The target is a dehydratase from actinomycetes, or possibly one domain of that enzyme. Its site combines a helical surface with the exposed edge of a β-sheet, and the binder is a 69-residue miniprotein.

Target sequence: MTDVHELAAALREHLGARGETATTEVERGALRSFARATGDPHPVHHGDVAPPTYVAALRAPLPDLPRPAEPFRSHLHTDDEIVLHQPIRAGDVLETVAELTDVFVKEGRVGPMLFTQVTFTTTRDGEPVSTVAWTEVEHA

Starting binder: MRRFGFIAFNYDSGKLIYGEIEGTEKEAEKEVEEIAKEMGPNTWYRIFDLSDPELRENFEYLMRLLPRR

This is the structural model for those sequences.
């Protein structure tokens, strides 16, 4: 698929689509490894409490969405927006669902750019814990 | 060609930006500093020179976990 606008139109037909629920059991070792790899400057996140950036690692399978015939090139970087309602701690059992929440095209220097937003919503025992609005920018 | 990874996070807004930059070290630093400036105060960032095996391994670990195409 070489036309960004045609792909965007196809994706818009899937707005609101959700993937399967994923379950994450938060492990202390995983929190420690994540904090070390990022170099997060706040040492309180070295123990049982997840750094806010870890929230973006709480992923779930995407819904089945249209794909281009050839891979698009990603823009330089990925943007996430994290909302954290409750702290996350080692031992928590969390459920996450991915939903396609926005699709749009903007004209850029290299041509049309496709913006795709998937929102990951995480709960603990049915109560809201966090959301991550993941926006990817692609172009042909 | 030099490749750099980066990650930047703003504690006030919850914005998290990450990716790769190709260029000189100076060009990569400038680009990430501009990104962090636009994100606002209370932003921290890290740059990963991917020619350094330890930094490459750390960045690759993060990229396996964070949302990406």
């Amino acid at each position: 698929m070489t036309d960004v606008h045609e792909l965007a139109a196809a994706l818009r037909e899937h707005l609101g689509a959700r993937g399967e629920t994923a379950t994450t059991e938060v492990e202390r070792g995983a929190l420690r490894s994540f904090a070390r790899a990022t170099g997060d400057p706040h040492p309180v996140h070295h123990g049982d409490v997840a750094p806010p950036t870890y929230v973006a690692a709480l992923r779930a399978p995407l819904p089945d969405l249209p794909r281009p015939a050839e891979p698009f090139r990603s823009h330089l970087h990925t943007d996430d927006e994290i909302v954290l309602h409750q702290p996350i701690r080692a031992g928590d059992v969390l459920e996450t669902v991915a939903e396609l929440t926005d699709v749009f095209v903007k004209e850029g220097r290299v041509g049309p750019m496709l913006f795709t937003q998937v929102t990951f919503t995480t709960t603990r025992d049915g109560e809201p814990v966090s959301t991550v609005a993941w926006t990817e920018v692609e172009h042909a | 060609m030099r490749r750099f990874g980066f990650i930047a996070f703003n504690y006030d807004s919850g914005k998290l930006i990450y990716g790769e930059i190709e260029g000189t070290e100076k060009e990569a630093e400038k680009e990430v500093e501009e990104i962090a400036k636009e994100m606002g105060p209370n932003t921290w960032y890290r740059i990963f020179d991917l020619s350094d095996p330890e930094l490459r391994e750390n960045f690759e670990y993060l990229m396996r976990l964070l949302p990406r195409r």

All structures and binding outcomes described here come from computation, and none has been measured.

At the start, the binder's second strand pairs with the target's edge strand through backbone hydrogen bonds to L76, T78, D80 and I82. The binder's second helix lies across target S33, F34, A37 and T38, and its tail reaches target R59, W134 and E138.

The I17L/L65Q variant ranks far lower than the starting design. On the binder's second strand, L17 keeps the contact with target D79 but loses H77, and neighboring Y18 loses its backbone bond to target T78. On the second helix, Q65 keeps the leucine's contacts with target F34 and R59, but offers a polar amide to an aromatic ring. Either change could be responsible.

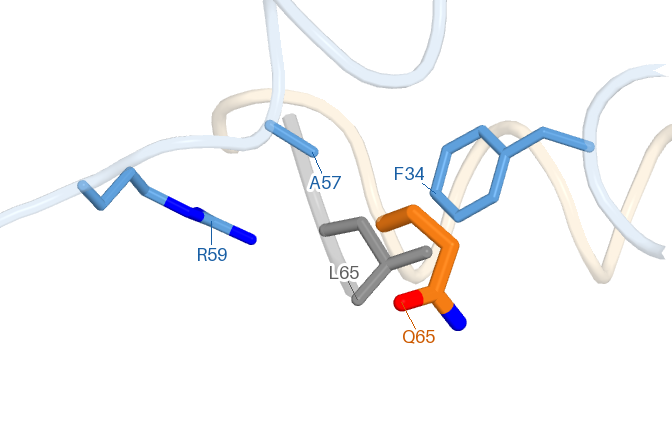
L65Q near target F34, A57 and R59, with the old side chain gray, the new one orange and target residues blue. The close-ups each come from a single predicted structure, whose polar contacts are dashed; some don't hold up in repeat predictions, and the text doesn't count them.

With N58D, predicted affinity rises. This residue on the binder's second helix still packs against target A37 and now forms a salt bridge with target R36. Aspartate is nearly the same shape as asparagine, so the gain probably comes from adding a complementary charge without disturbing the fit. This becomes the best design so far.

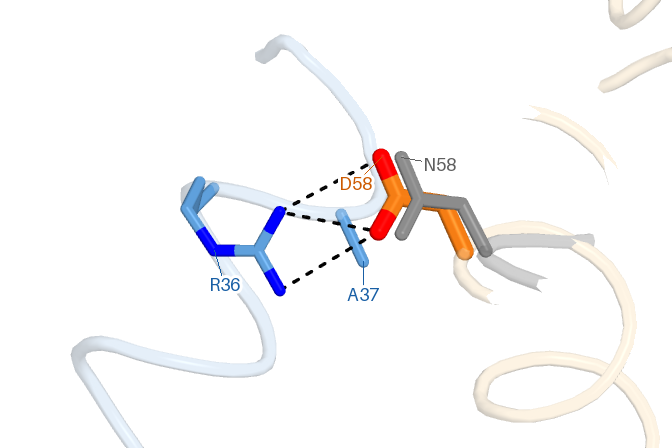
N58D beside target R36 and A37.

F48I/R64I makes the modelled interface deteriorate sharply. Position 48, on the binder's third strand, only grazes target A37 with either side chain, and helical position 64 keeps its backbone bond to target R59. Elsewhere, binder W44 loses target T53 and binder Y61 loses target F34. The replacements may disturb the binder's own packing, but their direct contacts do not explain the drop.

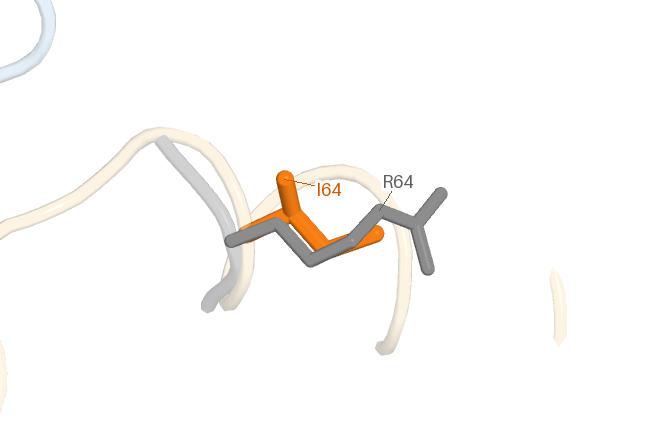
R64I, with no target residue close enough to be drawn.

Predicted binding is much weaker with Y61H/P67I. The tyrosine on the binder's second helix covers target S33, F34 and A37, whereas the smaller histidine only brushes S33 and A37. In the tail, proline rests against target A56, R59, F120 and W134, while isoleucine makes only glancing contact with R59 and W134. Both positions lose packing, and their effects cannot be separated here.

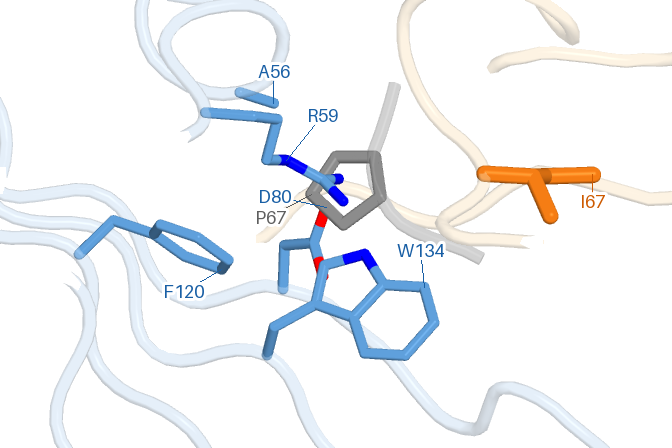
P67I with target A56, R59, D80, F120 and W134.

W44M leaves the ranking essentially unchanged. On the binder's third strand, methionine retains target T38 and P41 but gives up the tryptophan's contacts with D40 and T53. Binder K15 gains a salt bridge to target D79, while binder Y18 loses its hold on target T78. The large ring appears dispensable, though the best design so far keeps it.

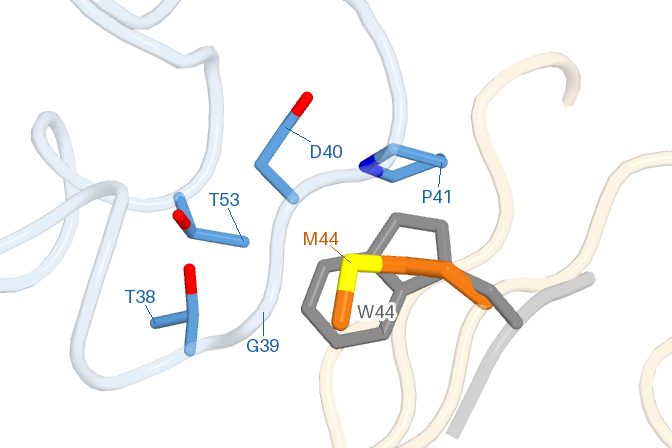
W44M next to target T38, G39, D40, P41 and T53.

The Y18H variant ranks far below the best design so far. On the binder's pairing strand, tyrosine makes a backbone bond to target T78, packs against T78 and D80, and hydrogen-bonds to D80. Histidine retains only the T78 packing. Since W44M lost the same backbone bond at no evident cost, the tyrosine's longer reach and hydroxyl are the likelier source of the difference.

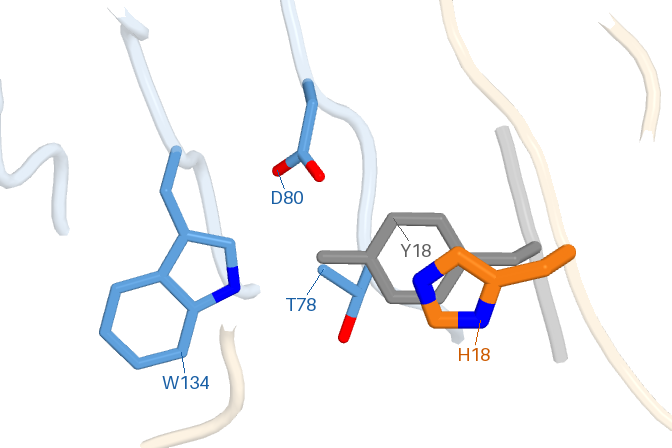
Y18H with target T78, D80 and W134.

Predicted affinity falls steeply with L16A, and the binder can no longer be placed reliably. Leucine, on the same strand, forms a backbone bond with target D80 and packs against D80 and I82. Alanine could make that bond too, which suggests that the pairing needs a substantial hydrophobic side chain to support it.

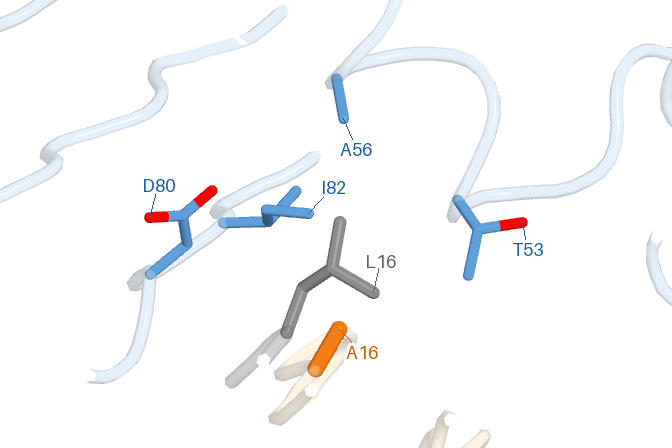
L16A near target T53, A56, D80 and I82.

K15L/R46A ranks much lower, with no dependable binding geometry. Binder K15, on the pairing strand, lies only loosely against target D80 and E81. Binder R46, on the third strand, hydrogen-bonds to the backbone of target R36 and A37 near the end of their helix, where carbonyl oxygens welcome a positive donor. Alanine cannot supply one, a plausible cause, although K15L may contribute.

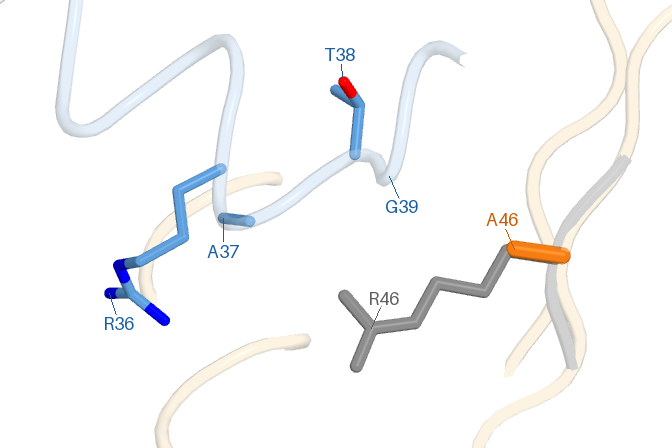
R46A with target R36, A37, T38 and G39, the variant overlaid on the earlier design's pose.

P53K makes no appreciable difference to predicted binding. Neither proline nor lysine at this position in the binder's second helix makes a persistent contact with the target, so the added charge has no evident partner. The replacement is not kept.

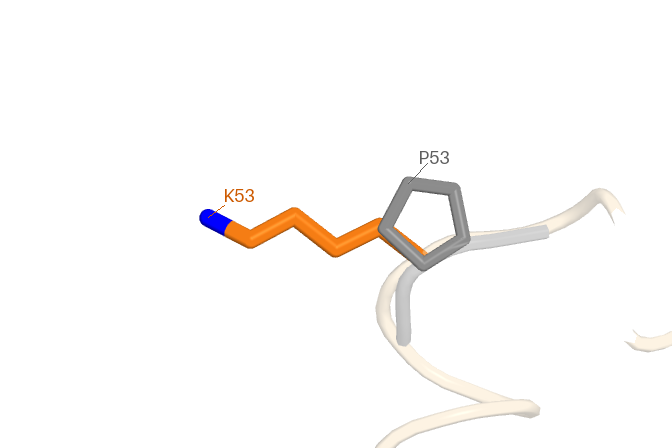
P53K, with no target residue near enough to show.

With G14N, predicted binding is weaker. At the start of the binder's pairing strand, asparagine preserves the backbone bond to target I82 and adds packing against it. However, binder Y18 no longer packs against target D80, and binder P67 loses target A56. Glycine may permit a backbone shape or close approach that seats the rest of the binder better.

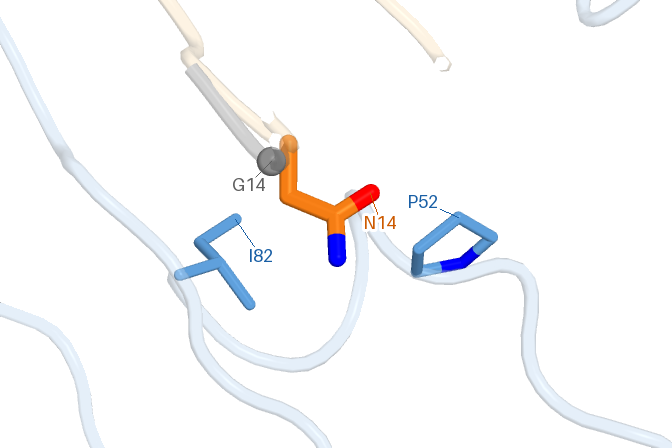
G14N beside target P52 and I82.

The modelled interface deteriorates badly with R46E/L65I, leaving the binder's position uncertain. Glutamate on the third strand cannot donate the arginine's hydrogen bonds to the backbone of target R36 and A37, and should repel those carbonyls. Isoleucine puts a β-branched side chain into the binder's helix where leucine meets target F34. Both variants that remove R46 lose a defined binding mode, but each carries another replacement.

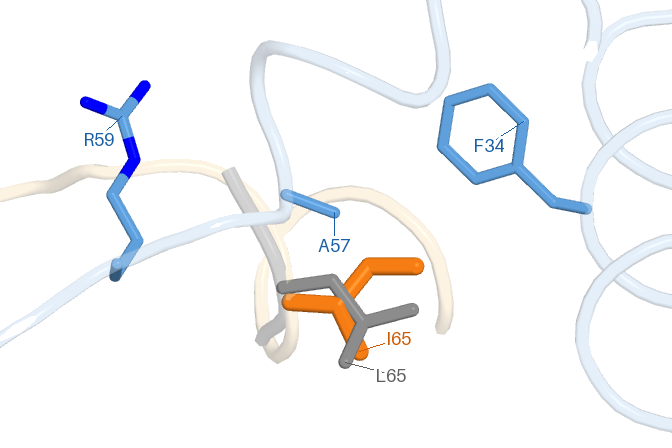
L65I near target F34, A57 and R59.

R64Y ranks lower. The arginine, late in the binder's second helix, makes a backbone bond to target R59, whereas tyrosine is left with only marginal contact. The helix end may shift, but R64I kept that bond in a variant that also fared poorly, so the contacts give an incomplete explanation.

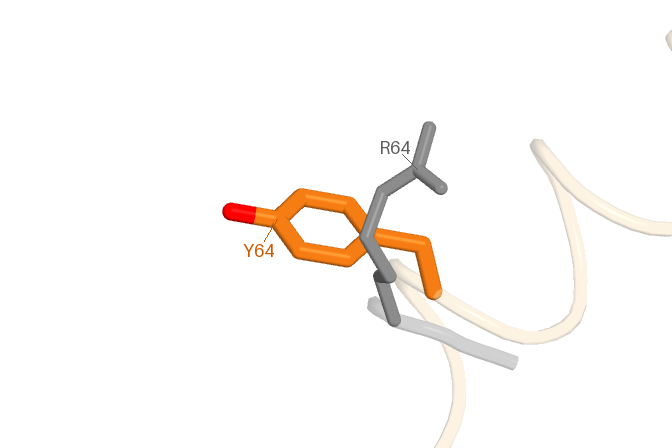
R64Y, with no target residue within drawing distance.

Predicted affinity rises with W44M/P67D. Binder M44 again keeps target T38 and P41, while D67 in the tail trades the proline's broad packing for light contact with target R59 and W134. Along the pairing strand, K15 gains a salt bridge to target D79, and Y18 exchanges its backbone bond to target T78 for a hydrogen bond to H77.

Because W44M alone was neutral, the gain seems to need P67D, by itself or in combination. A negative charge near target R59 may help, although no salt bridge appears there. The proline's packing is evidently expendable in this setting, which casts more suspicion on Y61H in the earlier pair. Both replacements join N58D in the best design so far.

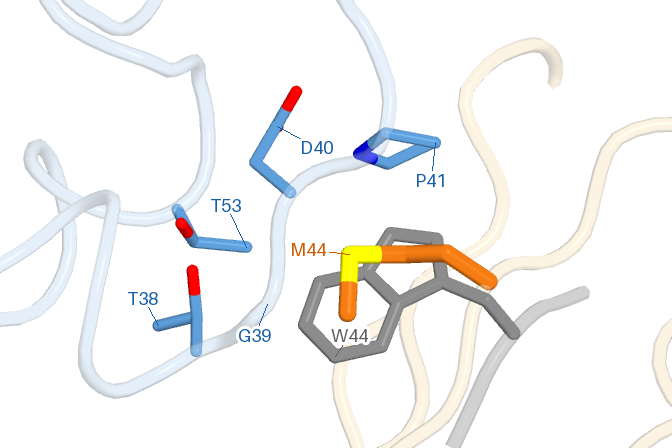
W44M with target T38, G39, D40, P41 and T53.

K15N/L16Y makes predicted binding far weaker, and no reliable placement emerges. Both residues belong to the binder's pairing strand. Asparagine removes the charge that pairs with target D79, and tyrosine puts a larger, more rigid side chain where leucine fits against target D80 and I82.

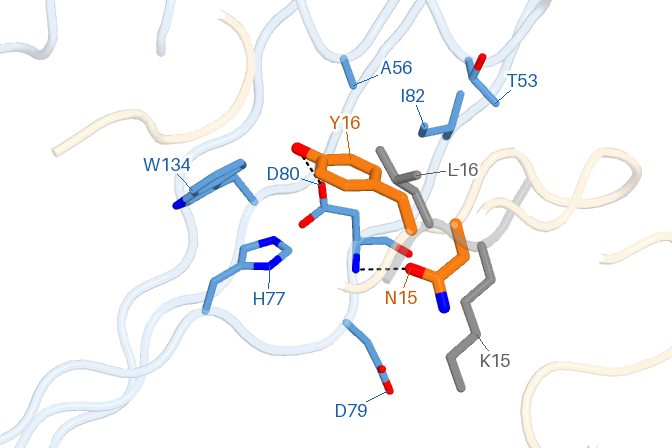
L16Y and K15N with target T53, A56, H77, D79, D80, I82 and W134.

K15N on its own ranks about level with the best design so far and is not adopted. The binder's asparagine still packs against target D79 and substitutes a hydrogen bond for the salt bridge, so a neutral polar partner seems sufficient. This points to L16Y as the main problem in the preceding variant, probably because the ring crowds the site.

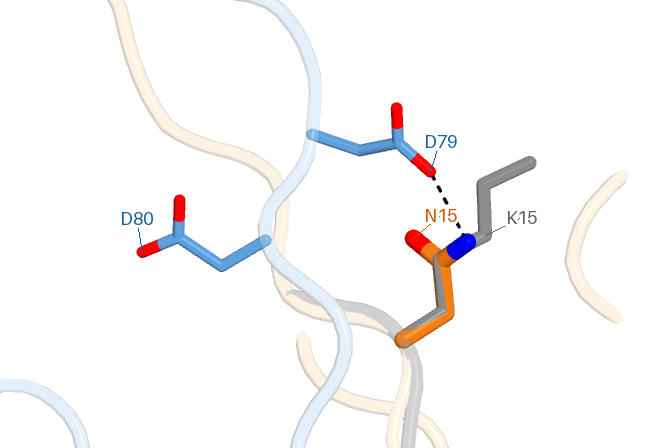
K15N beside target D79 and D80.

With L16M/D58A, predicted affinity falls. On the binder's strand, methionine preserves the leucine's contacts with target D80 and I82 and also reaches T53. On the helix, alanine loses the salt bridge to target R36 and most of the contact with A37. That loss fits the earlier benefit of N58D, though a cost from the more flexible methionine cannot be excluded.

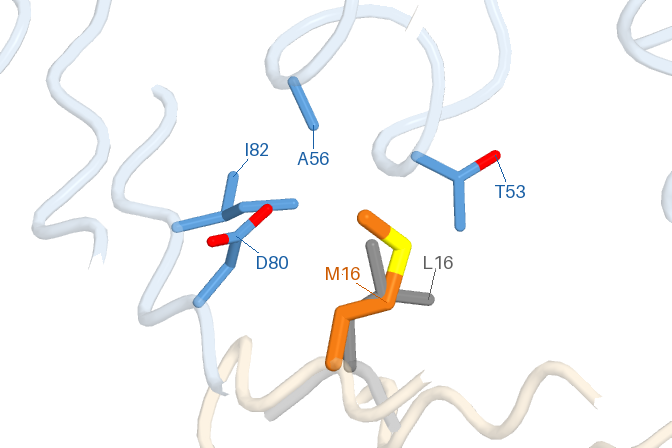
L16M near target T53, A56, D80 and I82.

The modelled interface deteriorates greatly with L62S/L65N. In the binder's second helix, L62 packs against target F34, A37 and T38, while serine offers only a hydrogen bond to the A37 backbone. N65 still touches target F34, but with a polar group, and binder M44 and R46 lose their packing on target T38. Stripping both leucines from this hydrophobic patch is the likely cause.

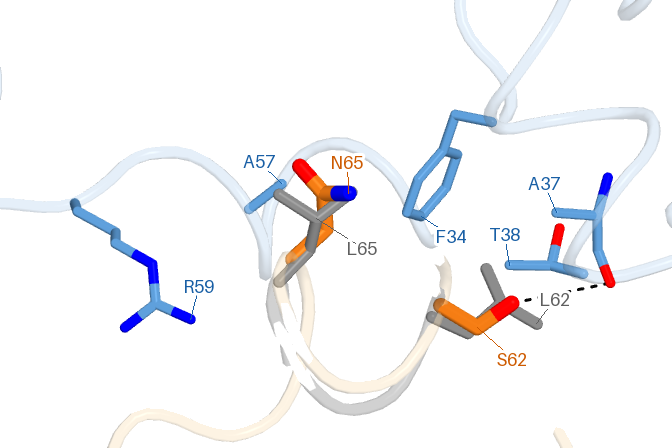
L65N and L62S with target F34, A37, T38, A57 and R59.

The best design overall carries W44M, N58D and P67D. It ranks higher than the start, and its interface is predicted with confidence.

Final binder: MRRFGFIAFNYDSGKLIYGEIEGTEKEAEKEVEEIAKEMGPNTMYRIFDLSDPELREDFEYLMRLLDRR

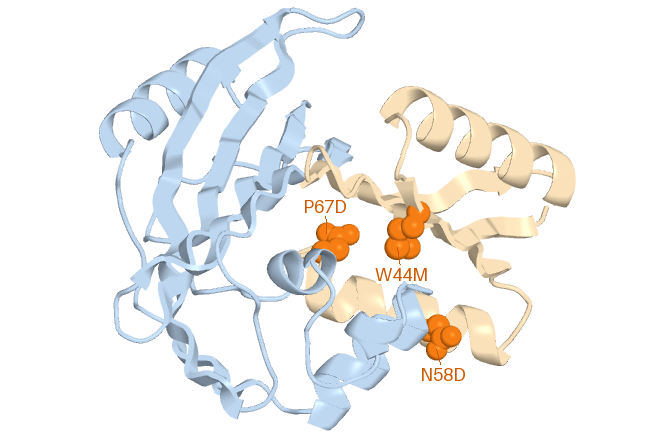
The final complex, with the target pale blue, the binder pale orange and the side chains that differ from the start as orange spheres.

Against this target, the predictions favor a binder strand that pairs with the backbone of target D80 and I82. It does best with glycine at 14, a medium-sized hydrophobic residue such as leucine at 16, and tyrosine at 18. Alanine at 16 and histidine at 18 are to be avoided, and probably tyrosine at 16. Binder position 15 accepts lysine or asparagine opposite target D79.

On the helical surface, the predictions favor aspartate at binder position 58 facing target R36, and arginine at 64. They also support keeping binder Y61, L62 and L65 over target F34 and its neighbors, and binder R46 against the backbone of target R36 and A37, although that evidence comes from paired replacements. Small or polar substitutes over that hydrophobic patch, and alanine or glutamate at 46, are best avoided. There is more freedom at binder positions 44 and 53, and aspartate at 67 is favored alongside M44, even though that pair gives up some packing.